The target is a RidA family protein from Alphaproteobacteria: MPGGGGLLWAVAVSPDRTQDIRIQTLGALGVIDTYLKDAGLDRTRIVKAEIVVTDHDNKPAFDEAWASWMPAGYGPVRSFVQSVMPDGDMIEIIITAALPAGARDTSQASG

The starting design is a 64-residue minibinder: VKIDLTARYGNSDFDAPFIFGALGLSDEEQADLMVSLFLESIRRVIEENPDPDASLDVSIRIEF

Structure prediction before any mutation:
């Protein structure tokens, strides 16, 4: 990364996959918050987000939750792709965030 | 700097309507990194999910 730091790579799904898309999106974003906090980062350090949903028609609900979560005026490169997922998962969010200079690459996942 | 990136390929959407936070980048470095990540994301999705009936629509606007 520019600035000499490494990357945080994290994969998040909602802990409760029995709920609707709005709740699952907020749940996945909450998991991302824990990964960012553990790495000493805030949400504005995210440079890439890959969003996988089971139903592309859920994009407006996702965008509403994302907009309420991300500080205004900031945001990563995003991709929004429909795919199949198991176990009632409606959304999976994969982020890449920039670590401070000198930090080593890390990876995080929830399942 | 003002960066507005959007694309559509089939049912896949891509955007970068804002800037990255707190990276200490110059305007040129910011734009270069965002465009590079944006194009890489598109390339990966097309390679992983080819759709011969889809078109790719891309809009790139950068104002320094």

The site centres on the target strand from Val77 to Gln82 and the loop before it, Ala72 to Pro76. Around them lie the target's Thr44 to Lys48 segment, His56, Lys59 and N-terminus. The binder pairs its second strand with the target strand, while the following loop and first helix cover neighbouring surface. Every structure and binding effect described here is computed, not measured. Swaps always refer to binder residues, and each design is made from and compared with the running best.

## Design 1

The combination p.Phe14Ser/p.Ala16Met/p.Phe20Glu is predicted to be severely damaging. Originally, binder Phe14 rests on target Ser79, binder Ala16 on target Val77, and binder Phe20 on target Val47, Pro76 and Val77. The variant cannot be placed reliably, so its contacts are unknown. A carboxylate probably suits that nonpolar patch poorly, but any of the swaps could be responsible.

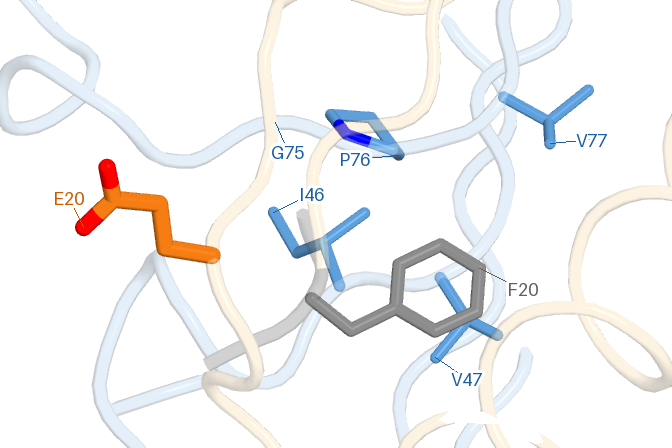
The p.Phe20Glu swap laid onto the earlier pose, with the old side chain gray, the new one orange, and target residues including Val47, Pro76 and Val77 blue. Dashes in these pictures mark polar contacts in a single prediction; a bond that most other predictions lack is treated as absent in the text.

## Design 2

The swap p.Phe20His is predicted to be tolerated, with no real change, and is not kept. The more polar ring leaves target Val47, Pro76 and Val77 and only grazes target Gly73 and Tyr74. The original phenyl packing therefore seems dispensable.

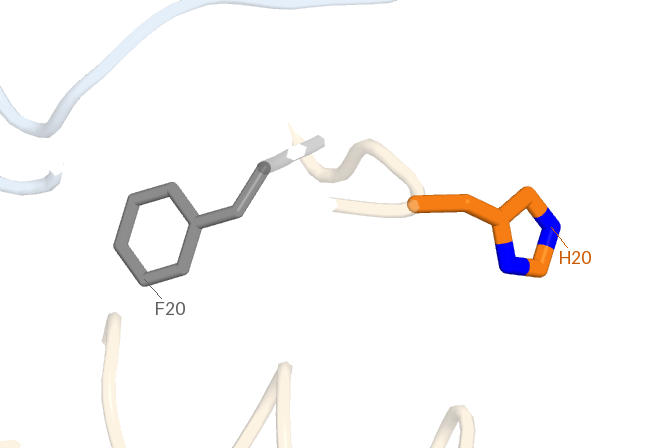
The p.Phe20His swap, with the old binder laid onto the new pose.

## Design 3

Predicted to be advantageous, p.Ala22Pro gives a new running best. Binder Ala22 hydrogen-bonds through its backbone to target Arg45, whereas proline lies against target Tyr74. Proline may help by stiffening the loop and offering a nonpolar face to the aromatic ring.

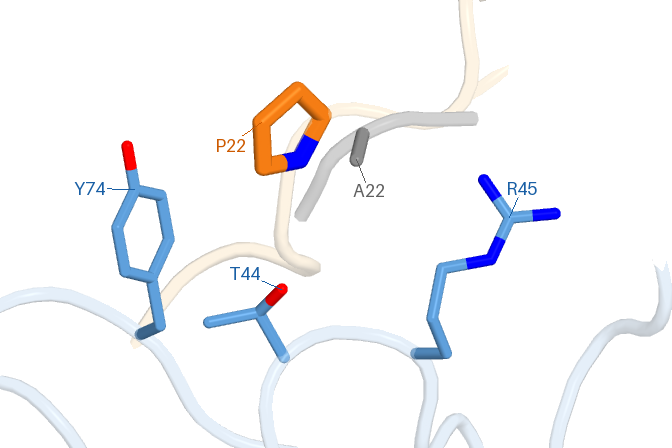
The p.Ala22Pro swap with target Thr44, Arg45 and Tyr74.

## Design 4

Together, p.Asp15Glu/p.Gln30Arg/p.Arg44Glu are predicted to be severely damaging. Binder Glu15 keeps the backbone bond and salt bridge to target Arg78 and adds a bridge to target Lys59. Binder Glu44 now pairs with target Lys48 but faces the like charge of target Glu50, and position 30 has no lasting contact either way. Meanwhile, binder Ala16 and Phe18 lose their packing. That loss may outweigh the new ion pairs, though no swap is isolated.

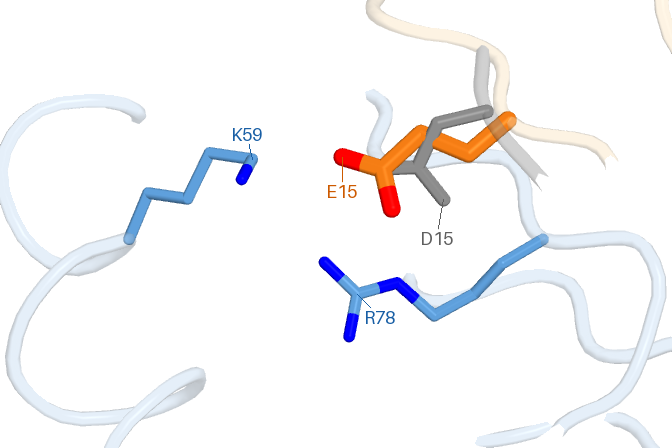
The p.Asp15Glu swap with target Lys59 and Arg78.

## Design 5

The prediction for p.Asn11Ser is neutral: it is tolerated but not carried forward. Both residues hydrogen-bond to target His56 through the binder backbone, which probably explains why the side chain matters little.

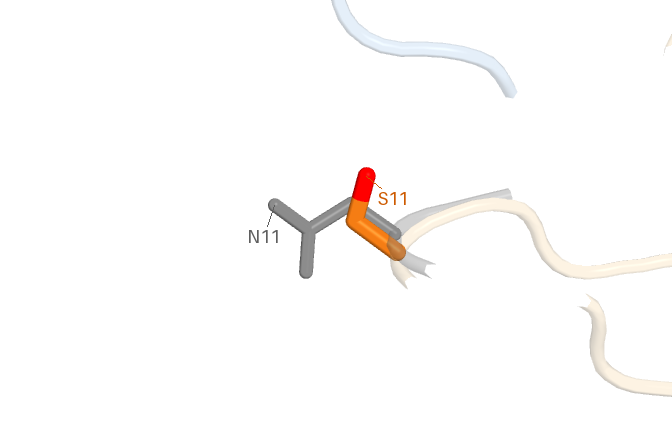
The p.Asn11Ser swap in close-up.

## Design 6

The helix swap p.Ser41Thr is predicted to be advantageous and joins the running best. Serine brushes target Lys48 and Ser79, and threonine also reaches lightly to target Val77. Binder Phe38 settles onto the same valine, while binder Arg44 loses its salt bridge to target Glu50. The extra methyl group may improve the helix's nonpolar fit.

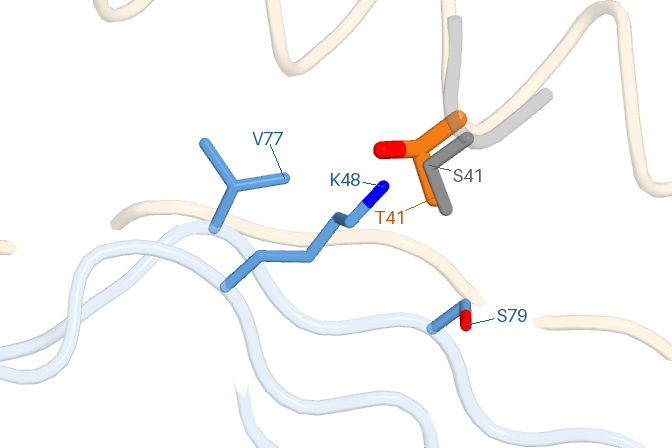
The p.Ser41Thr swap with target Lys48, Val77 and Ser79.

## Design 7

Introducing p.Phe18Arg is predicted to be damaging. The phenyl ring covers target Gly73 and Tyr74, but arginine only skims the glycine, and binder Ile19 loses its backbone bond to target Gly75. In this setting, arginine apparently offers little in return for the aromatic packing.

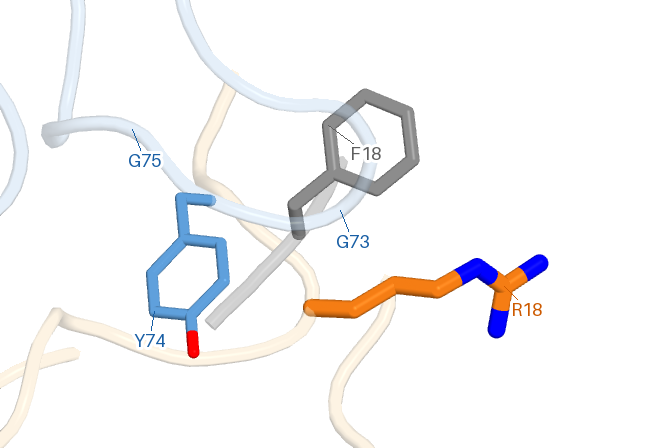
The p.Phe18Arg swap with target Gly73, Tyr74 and Gly75.

## Design 8

The swap p.Ile19Thr is predicted to be damaging. Threonine preserves both the packing against target Tyr74 and the backbone bond to target Gly75, so its own contacts do not explain the result. The cost may be indirect, since binder Pro22 comes away from that tyrosine.

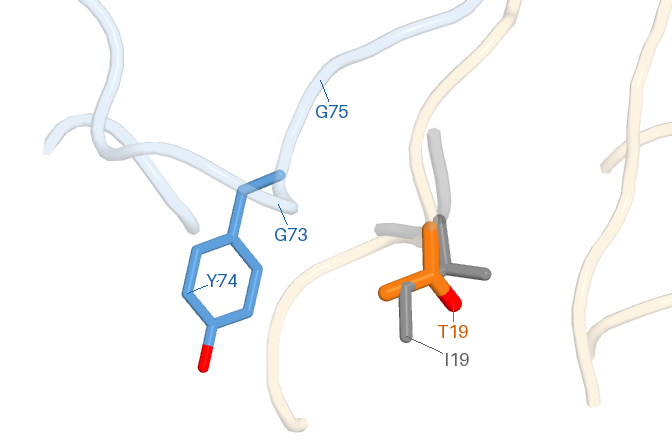
The p.Ile19Thr swap with target Gly73, Tyr74 and Gly75.

## Design 9

In the binder loop, p.Leu25Lys is predicted to be damaging. Leucine sits against target Pro2, whereas lysine finds no stable partner, and binder Leu33 also leaves that proline. A charged side chain probably disrupts this small hydrophobic cluster.

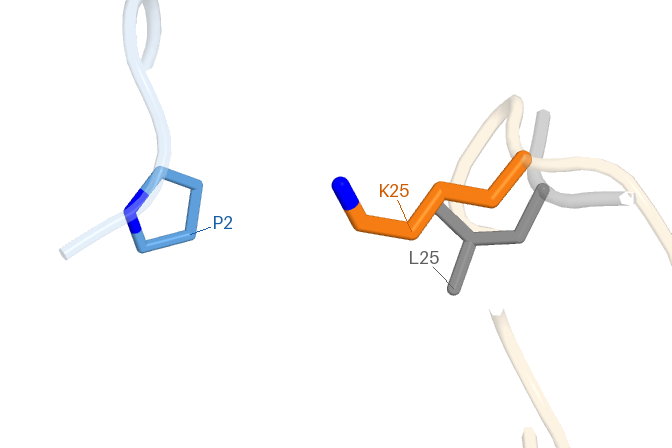
The p.Leu25Lys swap with target Pro2.

## Design 10

With p.Asp15Phe, the predicted effect is severely damaging. Phenylalanine keeps the backbone bond to target Arg78 and leans on that residue, but cannot form the salt bridge. Binder Phe18 also loses its packing, and binder Gly21 its bond to target Thr44. The ion pair may help hold the whole segment in place.

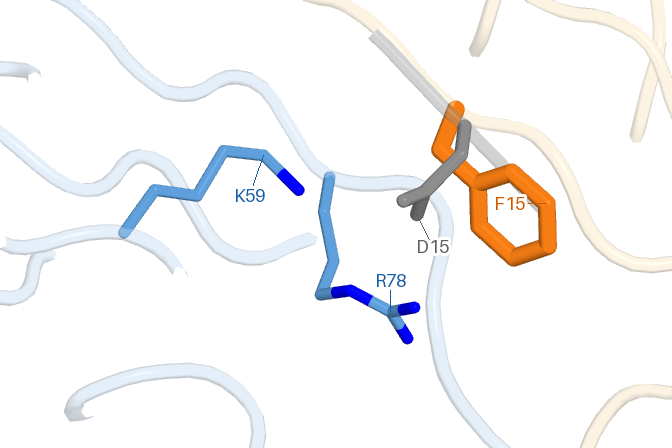
The p.Asp15Phe swap with target Lys59 and Arg78.

## Design 11

The combination p.Pro17Lys/p.Phe18Arg/p.Ile19Thr is predicted to be advantageous, and all three swaps are carried forward. Where binder Pro17 has no stable contact, Lys17 forms a backbone bond with target Gly75. Binder Thr19 bonds to the backbone of target Gly73 instead of Gly75. Binder Phe20 also bonds to target Gly73, leaving its nonpolar patch. Binder Arg18 lies against target Tyr74 and hydrogen-bonds to the backbone of target Thr44, Ile46, Tyr74 and Gly75.

Two of these swaps are predicted to be damaging alone, so context matters. Unlike proline, lysine has a backbone NH to donate, which may allow a new pairing that directs arginine toward the target's carbonyl groups.

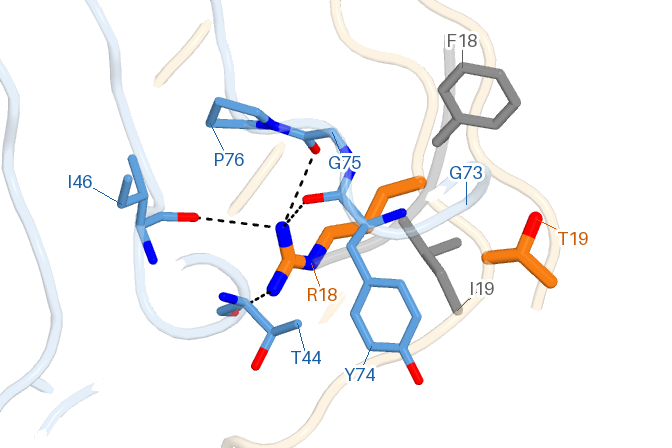
The p.Phe18Arg/p.Ile19Thr swaps with target Thr44, Ile46 and Gly73 to Pro76.

## Design 12

Making p.Arg18Asn is predicted to be damaging. Asparagine rests on target Gly73 and Tyr74 without arginine's hydrogen bonds, and the backbone pairing reverts, with binder Thr19 replacing Lys17 at target Gly75. The short amide probably cannot span the carbonyls that the guanidinium group reaches.

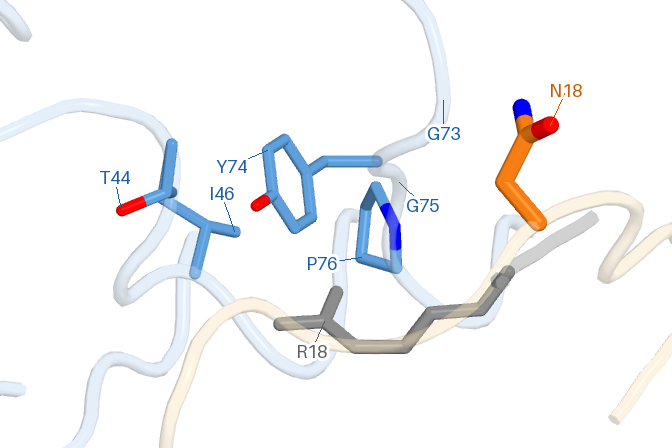
The p.Arg18Asn swap with target Thr44, Ile46 and Gly73 to Pro76.

## Design 13

The swap p.Phe20Tyr is predicted to be tolerated, leaving the running best unchanged. Tyrosine retains the backbone bond to target Gly73 and the packing against target Gly73 and Tyr74. Its hydroxyl appears neither useful nor obstructive.

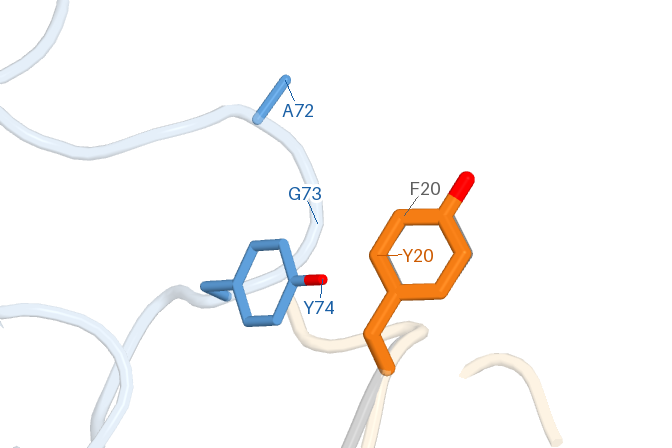
The p.Phe20Tyr swap with target Ala72, Gly73 and Tyr74.

## Design 14

In the binder strand, p.Phe14Gly is predicted to be severely damaging. The ring's packing against target Ser79 gives way to faint contact with target Arg78 and Ser79, and binder Asn11 loses its bond to target His56. Glycine removes contact surface and probably loosens the strand as well.

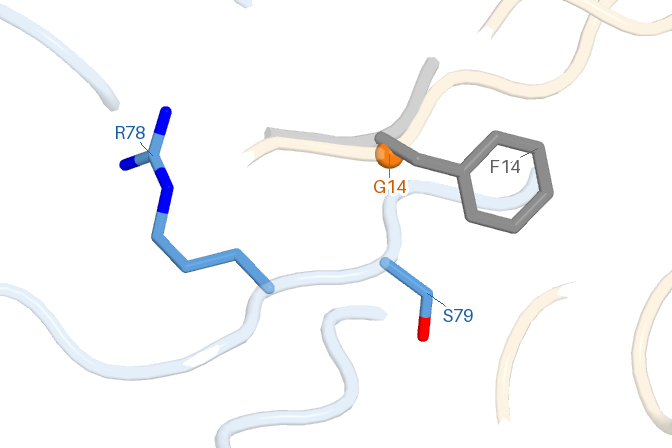
The p.Phe14Gly swap with target Arg78 and Ser79.

## Design 15

For p.Phe38Val, the predicted effect is severely damaging. Valine still meets target Val77, which gains contact with binder Met34 and loses it with binder Thr41. These modest shifts do not explain so large an effect, although the bigger ring may support the helix's position.

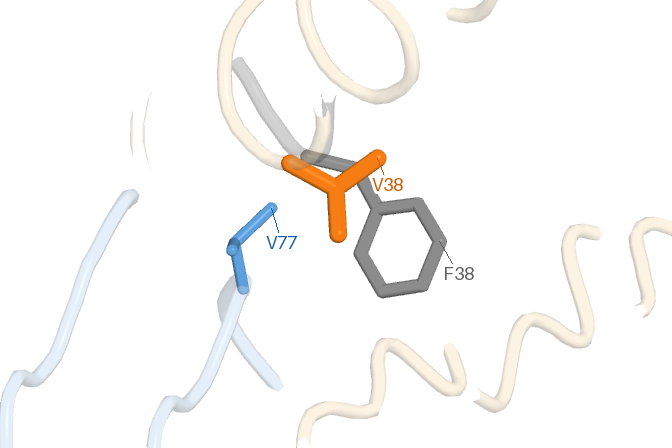
The p.Phe38Val swap with target Val77.

## Design 16

Together, p.Lys17His/p.Phe20Leu/p.Leu25Met are predicted to be damaging. Binder His17 keeps the backbone bond to target Gly75, and binder Met25 stays on target Pro2. Binder Leu20 retains target Tyr74 but loses both bonding and packing at target Gly73, while binder Thr41 leaves target Val77. Position 20 changes most visibly, but the blame cannot be assigned to one swap.

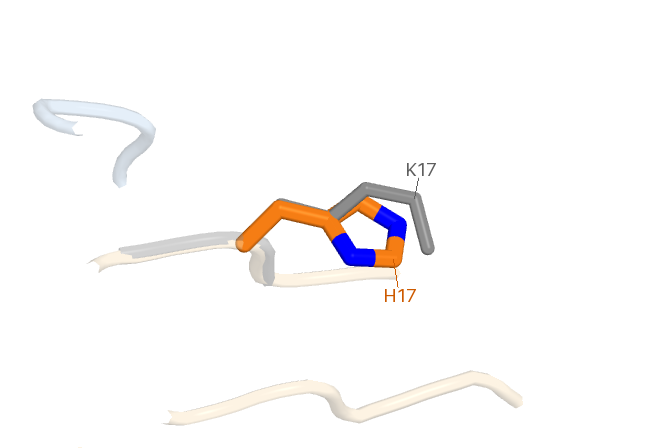
The p.Lys17His swap in close-up.

## Design 17

On its own, p.Lys17Phe is predicted to be severely damaging. Phenylalanine makes no lasting contact, and the backbone bond to target Gly75 passes to binder Thr19. Binder Arg18 loses its bonds to target Thr44 and Ile46. An available backbone NH thus seems insufficient, and the side chain must also suit the pairing.

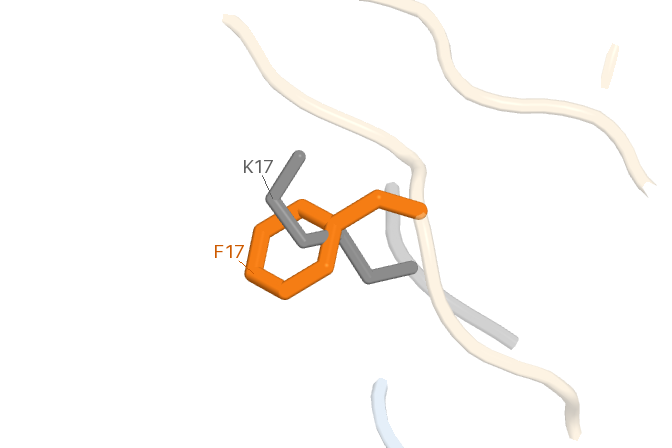
The p.Lys17Phe swap in close-up.

## Design 18

The loop swap p.Leu23Lys is predicted to be damaging. Leucine lies along target Arg45, whereas lysine holds no contact, and binder Arg18 loses its bond to target Ile46. Leucine probably suits the aliphatic stem of the target arginine, whose charge would repel lysine.

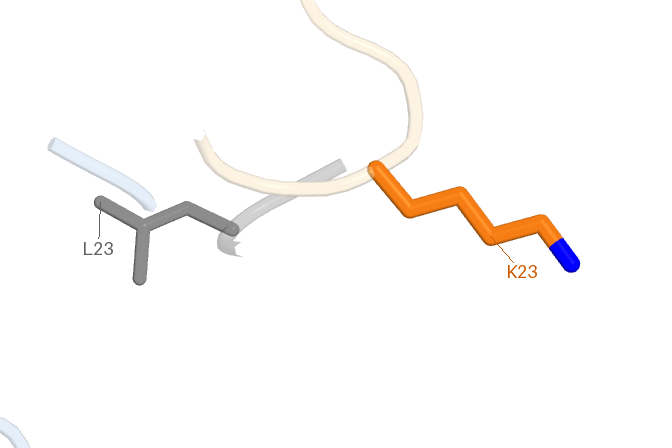
The p.Leu23Lys swap, with the old binder laid onto the new pose.

## The overall best

Design 11 is the best overall, with this sequence: VKIDLTARYGNSDFDAKRTFGPLGLSDEEQADLMVSLFLETIRRVIEENPDPDASLDVSIRIEF

It carries p.Pro17Lys/p.Phe18Arg/p.Ile19Thr/p.Ala22Pro/p.Ser41Thr, has a confidently modelled interface, and is predicted to be far better than the start.

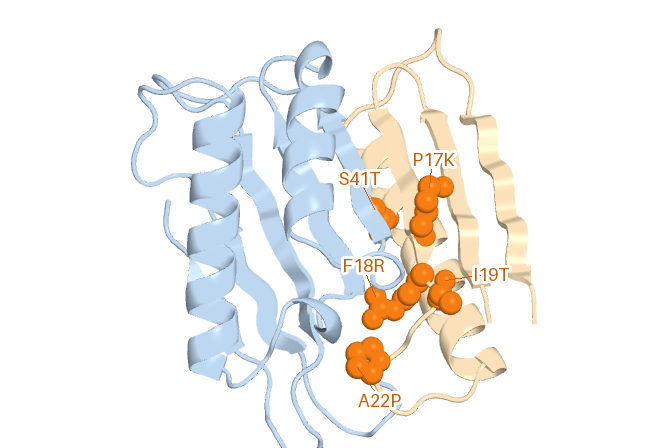
The whole final complex, with the target pale blue, the binder pale orange and the side chains that differ from the start as orange spheres.

## What this target wants

The predictions favor a binder strand whose backbone pairs with target Phe80, Arg78 and Gly75, continuing through a loop to target Gly73. Along it, they favor binder Phe14 over target Ser79 and binder Asp15 beside target Arg78. Binder Lys17, Arg18 and Thr19 are favored as a set, with the long arginine reaching the target backbone.

Nonpolar contacts complete the predicted interface: binder Pro22 on target Tyr74, binder Leu23 on target Arg45, binder Leu25 on target Pro2, and binder Phe38 and Thr41 on target Val77. There is latitude at binder position 11, which accepts serine, and at position 20, which accepts other aromatic rings in the settings tried.

The predictions disfavor glycine at binder position 14, phenylalanine at 15 or 17, asparagine at 18, lysine at 23 or 25, and valine at 38. They also suggest that added salt bridges are a poor trade when packing along the strand is lost.